# Nanobody side chains at a universal stress protein interface

The target was a universal stress protein from Archaeoglobus fulgidus, possibly a single domain of it.

Target sequence: MVIMAAVDGSEKAERVVNFAIKEAKLRGEKLVLLHCLEPVQGPKIVEEDIKDYKIQSGKEMLSRLCSKAMEEGVECEYILVEKTGNPGKCIIEVADEIKPKIIVIGVRKRSPTGKLLFGSTAQHVILHSEQPVVCVK

Starting nanobody sequence: QVQLQESGGGLVQPGGSLRLSCIASGRTYLIQAMGWFRQVPGKERTFVSGISWLDGSTYYVNSVKGRFTISRDRAKNTVYLQMNSLKPEDTAVYYCAAALLFSNYSYWGQGTQVTVSS

The site combined target strands (Val32 and Glu77 to Val81), helices (Ile55, Lys59, Glu93, Val94 and Asp96 to Ile98) and loop residues (Lys30, Glu82 and Lys83). Residues are numbered sequentially along each chain, not by an antibody scheme.

All structures and binding changes described here were predicted, and none was measured. Each round edited the best nanobody so far, called the parent sequence.

## Round 1: Asp55Glu/Phe102Val/Tyr107Leu

In CDR2, Asp55 formed a salt bridge with target Lys59. In CDR3, Phe102's backbone hydrogen-bonded to target Glu77, and Tyr107 to target Glu97. The variant underperformed in silico and could not be placed reliably. Losing the tyrosine hydroxyl may have mattered, but the edits were not separated.

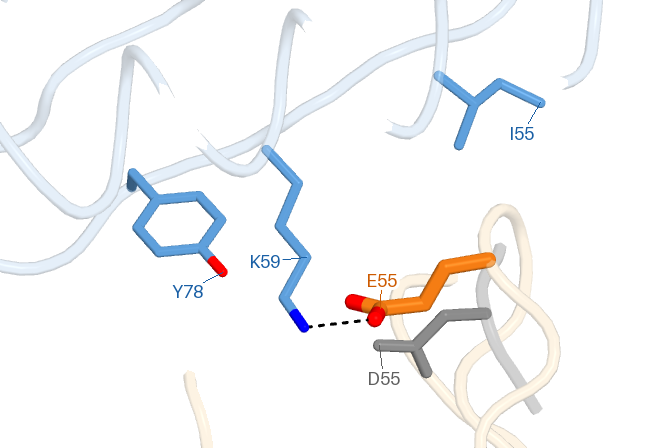
Asp55Glu near target Ile55, Lys59 and Tyr78, with the old side chain gray, the new one orange and target residues blue. Dashes in these pictures mark polar contacts in a single prediction; a bond that most other predictions lack is treated as absent in the text.

## Round 2: Leu30Phe

Leu30, in CDR1, rested against target Val81. With phenylalanine, the nanobody was a poorer predicted binder. Its position on the target was uncertain, though a rigid ring may fit this spot less well than leucine.

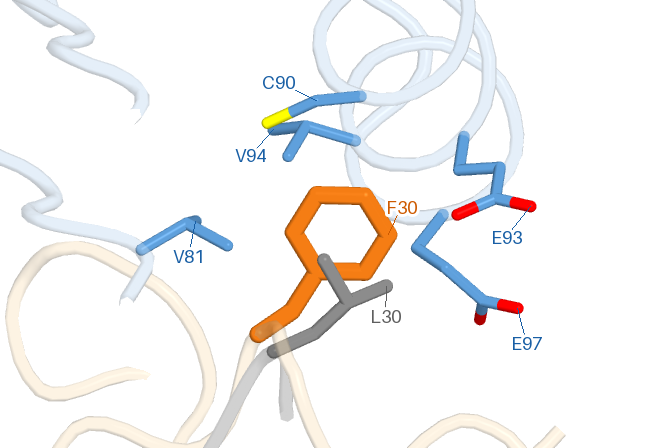
Leu30Phe, overlaid on the parent pose, near target Val81, Glu93 and Val94.

## Round 3: Ser103Glu

Ser103, in CDR3, hydrogen-bonded to target Lys30 and Glu77. The calculation disfavored glutamate and gave no dependable pose. A small hydroxyl can both donate and accept hydrogen bonds, which a longer, charged side chain probably could not reproduce here.

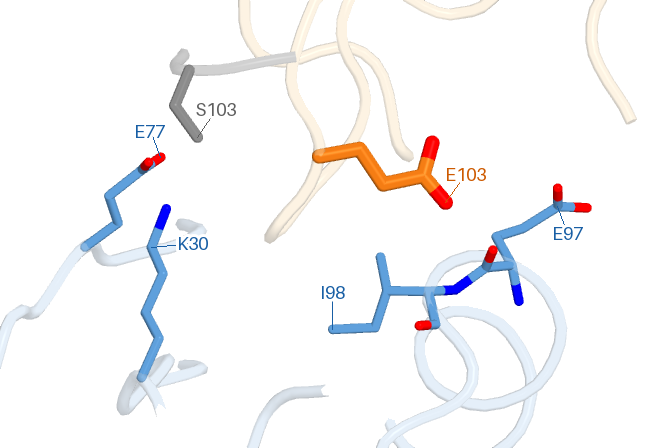
Ser103Glu, overlaid on the parent pose, near target Lys30 and Glu77.

## Round 4: Leu30Glu

This edit put a charge on the leucine that touched target Val81. The modelled interaction got weaker, with no trustworthy geometry. Together with round 2, this suggested a preference for a moderately sized aliphatic side chain.

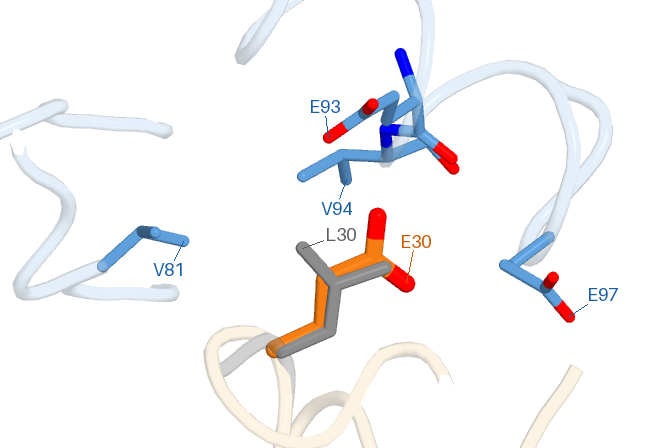
Leu30Glu, overlaid on the parent pose, near target Val81, Glu93 and Glu97.

## Round 5: Arg27His

Arg27, in CDR1, lay against target Glu93 and formed salt bridges with Asp96 and Glu97. The histidine variant was expected to be a weaker binder. Its contacts were unresolved, but histidine is shorter and mostly neutral, so it probably served this acidic patch less well.

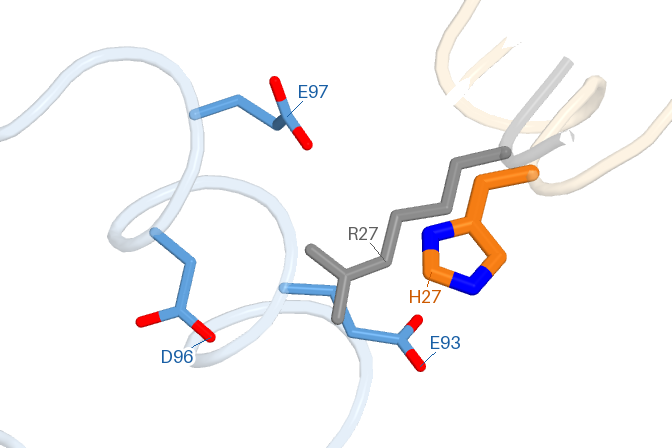
Arg27His beside target Glu93, Asp96 and Glu97.

## Round 6: Gln32Trp/Leu100Arg/Tyr107Lys

Gln32, in CDR1, touched target Ile79 and hydrogen-bonded to the Leu80 backbone. Leu100, in CDR3, contacted target Glu97 and Ile98, while Tyr107 bonded to Glu97. The combination was disfavored by the calculation, and no convincing complex emerged. Adding positive charge near an acidic patch was evidently not enough, although no single edit could be blamed.

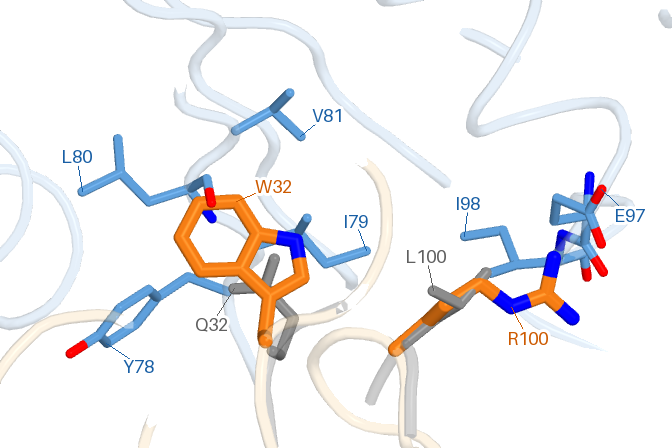
Gln32Trp/Leu100Arg, overlaid on the parent pose, near target Ile79, Leu80, Glu97 and Ile98.

## Round 7: Asn104Gln

Asn104, in CDR3, had no persistent contact with the target. The variant outperformed in silico and became the parent sequence.

Gln104 made no steady contact either. Elsewhere, binder Leu30 gained target Val94, binder Leu100 lost target Ile98, and framework Arg74 approached the similarly charged target Lys51. These mixed shifts did not clearly explain the gain.

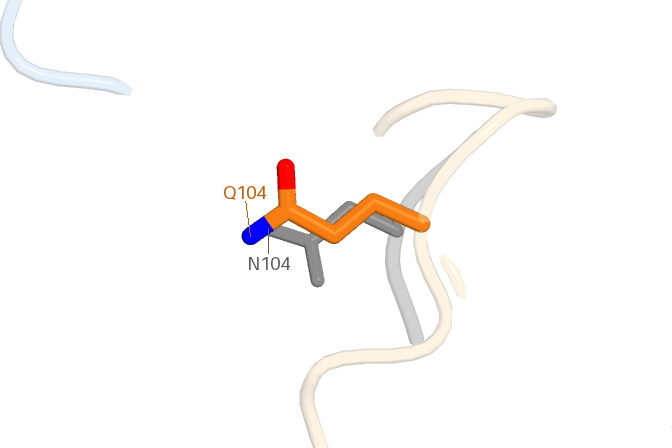
Asn104Gln, with no target residue close enough to draw.

## Round 8: Asp55Glu/Ser57Asn/Leu101Ile

Asp55 paired with target Lys59, while Ser57, also in CDR2, had no lasting contact. Leu101, in CDR3, nestled against target Val32, Glu77 and Ile79. The result was a poorer predicted binder with an uncertain pose. Isoleucine's earlier branch point might have disturbed the packing, but it was not tested alone.

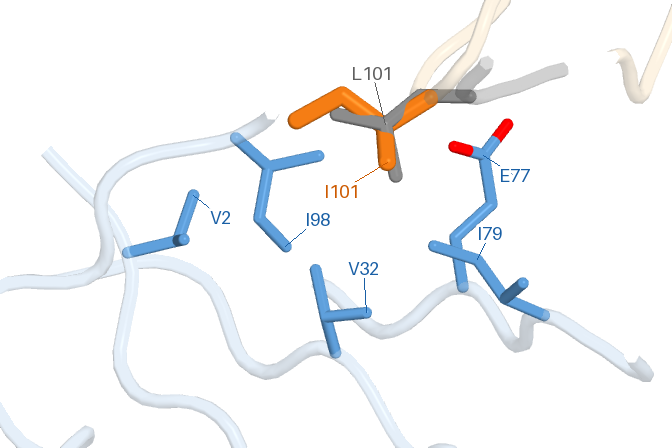
Leu101Ile near target Val32, Glu77, Ile79 and Ile98.

## Round 9: Arg27Asp

This edit reversed the charge of the arginine that bridged target Asp96 and Glu97. The modelled interaction got much weaker. No reliable pose was found, but replacing attraction with repulsion would explain why aspartate cost more than histidine had.

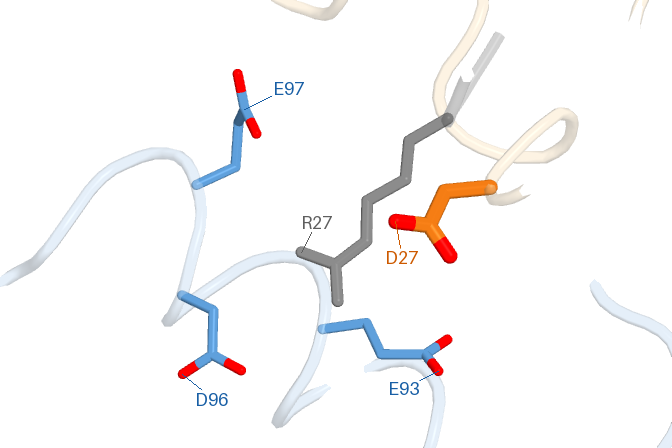
Arg27Asp beside target Glu93, Asp96 and Glu97.

## Round 10: Ser103Arg

Ser103 hydrogen-bonded to target Lys30 and Glu77, and now also reached Glu77 through its backbone. Arginine underperformed in silico, leaving the binding geometry unsettled. Since long side chains of either charge were disfavored, the position probably suited something small and neutral.

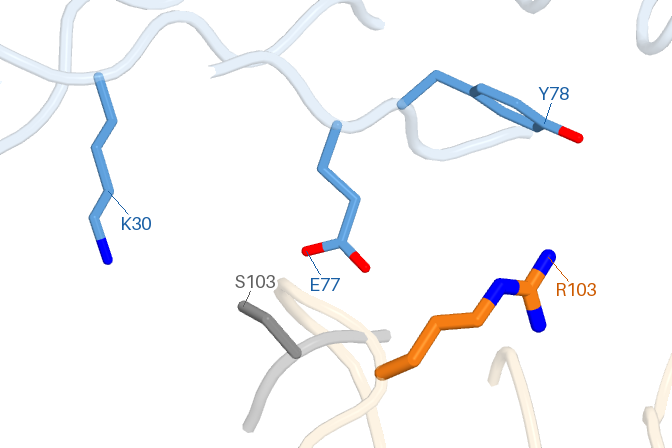
Ser103Arg near target Lys30, Glu77 and Tyr78.

## Round 11: Phe102Pro

Phe102 held target Glu77 through a backbone hydrogen bond. The proline variant was expected to be a stronger binder and was carried forward.

Pro102 gave up that bond and leaned against Glu77 instead. Binder Leu101 gained target Ile98, and binder Arg74 was no longer close to target Lys51. Proline restricts the backbone, so it may have held CDR3 in a better shape for packing.

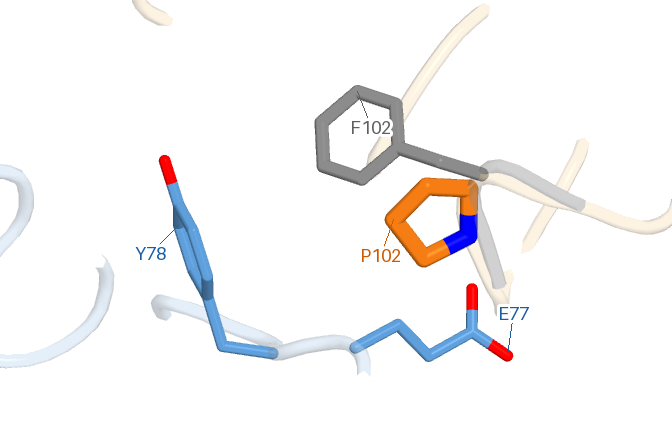
Phe102Pro beside target Glu77 and Tyr78.

## Round 12: Tyr29His

Tyr29, in CDR1, touched target Val81 and Lys83 and hydrogen-bonded to Glu93. The calculation favored histidine, making this the new parent sequence.

His29 kept the hydrogen bond but lost the packing, and binder Arg74 again neared target Lys51. The contacts did not explain the improvement, though they suggested that tyrosine's bulk was dispensable.

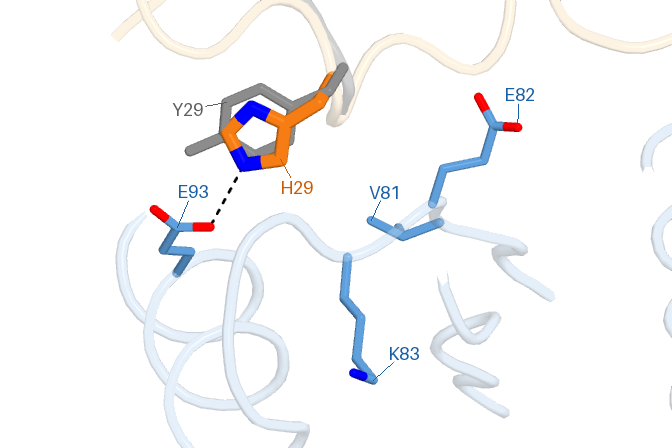
Tyr29His near target Val81, Lys83 and Glu93.

## Round 13: Arg27Pro/Leu30Phe/Gln32Thr

In CDR1, Arg27 bridged target Asp96 and Glu97, Leu30 touched target Val81, Glu93 and Val94, and Gln32 engaged target Ile79 and the Leu80 backbone. This variant was a far poorer predicted binder, with no credible placement. That fitted the earlier losses at positions 27 and 30, but each edit's share remained unknown.

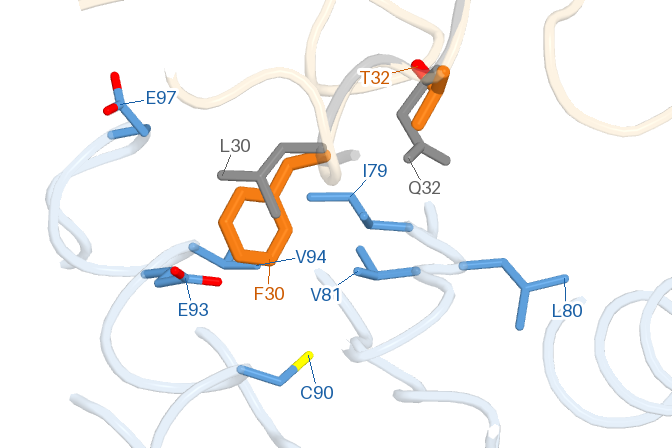
Leu30Phe/Gln32Thr, overlaid on the parent pose, near target Ile79, Leu80, Val81 and Val94.

## Round 14: Leu100Gln

Leu100 lay against target Glu97. Glutamine was strongly disfavored by the calculation.

Gln100 still touched Glu97, and binder Asp55 gained packing with target Lys59. However, binder Arg27 lost its packing with Glu97, and binder Leu30 with target Val94. A nonpolar residue here may have helped seat CDR1 against the helix.

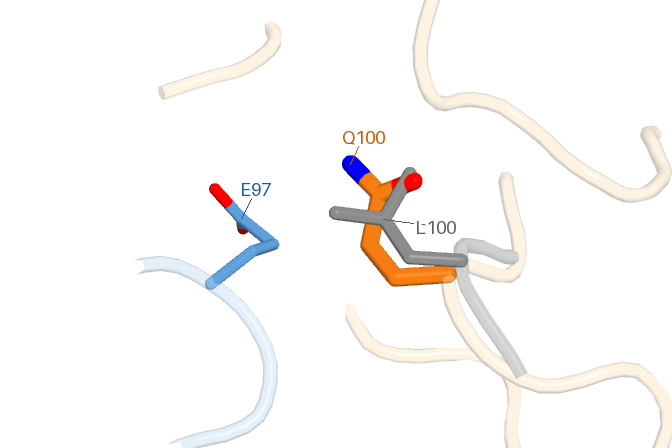
Leu100Gln beside target Glu97.

## Round 15: Leu101His

Leu101 sat among target Val32, Glu77, Ile79 and Ile98. With histidine, the nanobody was expected to be a much weaker binder.

His101 retained only Ile98. Binder Pro102 picked up target Ile79, but Ser103 lost its backbone bond to target Glu77, and Leu30 lost target Val94. A flat, polar ring probably fitted this largely hydrophobic surface poorly.

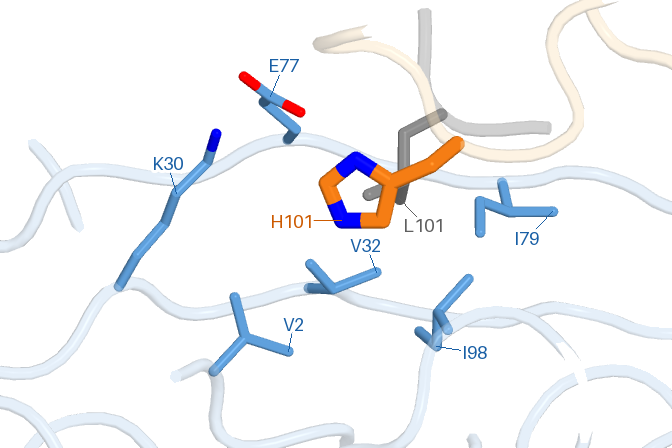
Leu101His near target Val32, Glu77, Ile79 and Ile98.

## Round 16: Asp55Glu

Asp55 formed a salt bridge with target Lys59. Lengthening it left the modelled interaction essentially unchanged, and the parent sequence stayed.

Glu55 kept the bridge and added packing against Lys59, so either acid seemed adequate. This pointed toward the other edits in rounds 1 and 8, although those had different parents.

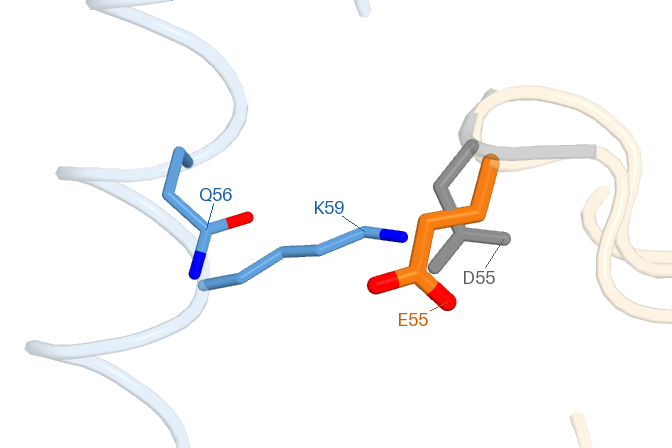
Asp55Glu near target Gln56 and Lys59.

## Round 17: Leu100Phe

The leucine against target Glu97 was replaced with an aromatic residue. The variant performed about equally in silico and was not kept.

Phe100 made the same contact. Set beside the glutamine result, this suggested that hydrophobicity mattered more here than exact shape.

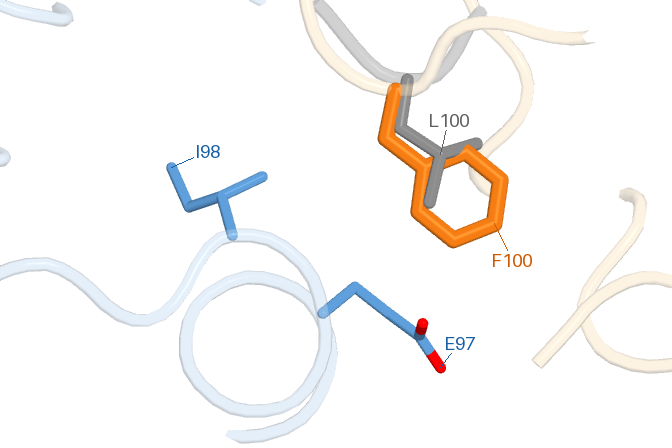
Leu100Phe near target Glu97 and Ile98.

## Round 18: Ala33Val/Met34Ile/Leu100Ile

Ala33 and Met34, in CDR1, had no steady target contacts, while Leu100 touched target Glu97. The combination was a better predicted binder and was kept.

Ile100 still touched Glu97, and Val33 and Ile34 made no lasting contact. The branched side chains may have firmed up the loops, but the contacts offered no explanation and no edit could be credited alone.

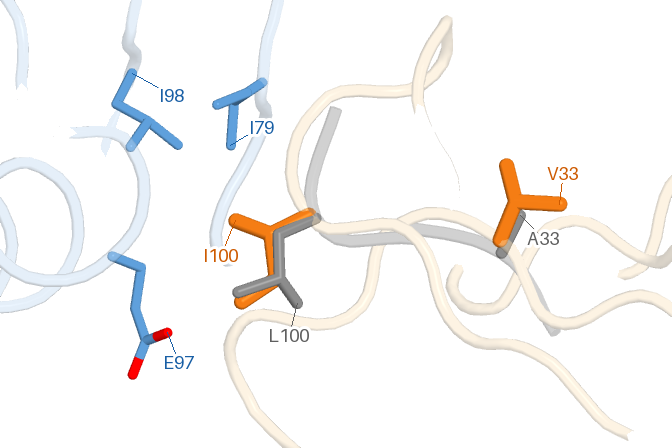
Ala33Val/Leu100Ile near target Ile79, Glu97 and Ile98.

## The resulting design

The best design carried Tyr29His/Ala33Val/Met34Ile/Leu100Ile/Phe102Pro/Asn104Gln. It was expected to be a far stronger binder than the starting nanobody, and its interface was modelled with confidence.

Final sequence: QVQLQESGGGLVQPGGSLRLSCIASGRTHLIQVIGWFRQVPGKERTFVSGISWLDGSTYYVNSVKGRFTISRDRAKNTVYLQMNSLKPEDTAVYYCAAAILPSQYSYWGQGTQVTVSS

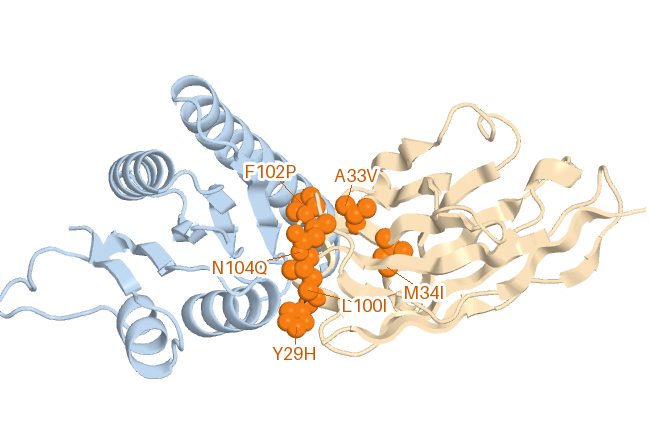
The final complex, with the target pale blue, the binder pale orange and side chains that differ from the start as orange spheres.

## What this target wants from a binder

The predictions favored hydrophobic packing flanked by well-matched polar groups. On the binder, leucine suited position 101, against target Val32, Ile79 and Ile98, and position 30, against target Val81 and Val94. Position 100 accepted different nonpolar shapes beside target Glu97.

Around these, the calculations favored arginine at binder position 27 for target Asp96 and Glu97, serine at 103 for target Lys30 and Glu77, and histidine at 29 for target Glu93. Either acid at 55 paired with target Lys59. Proline at 102 and glutamine at 104 helped, perhaps through loop shape.

Binder Gln1, Gln32, Leu54, Arg74 and Tyr107 also contacted the target, but none was edited alone, so their requirements remained open.

The predictions argued most strongly against an acid at binder position 27, glutamine at 100 and histidine at 101. They also disfavored histidine at 27, a ring or an acid at 30, and long charged side chains at 103.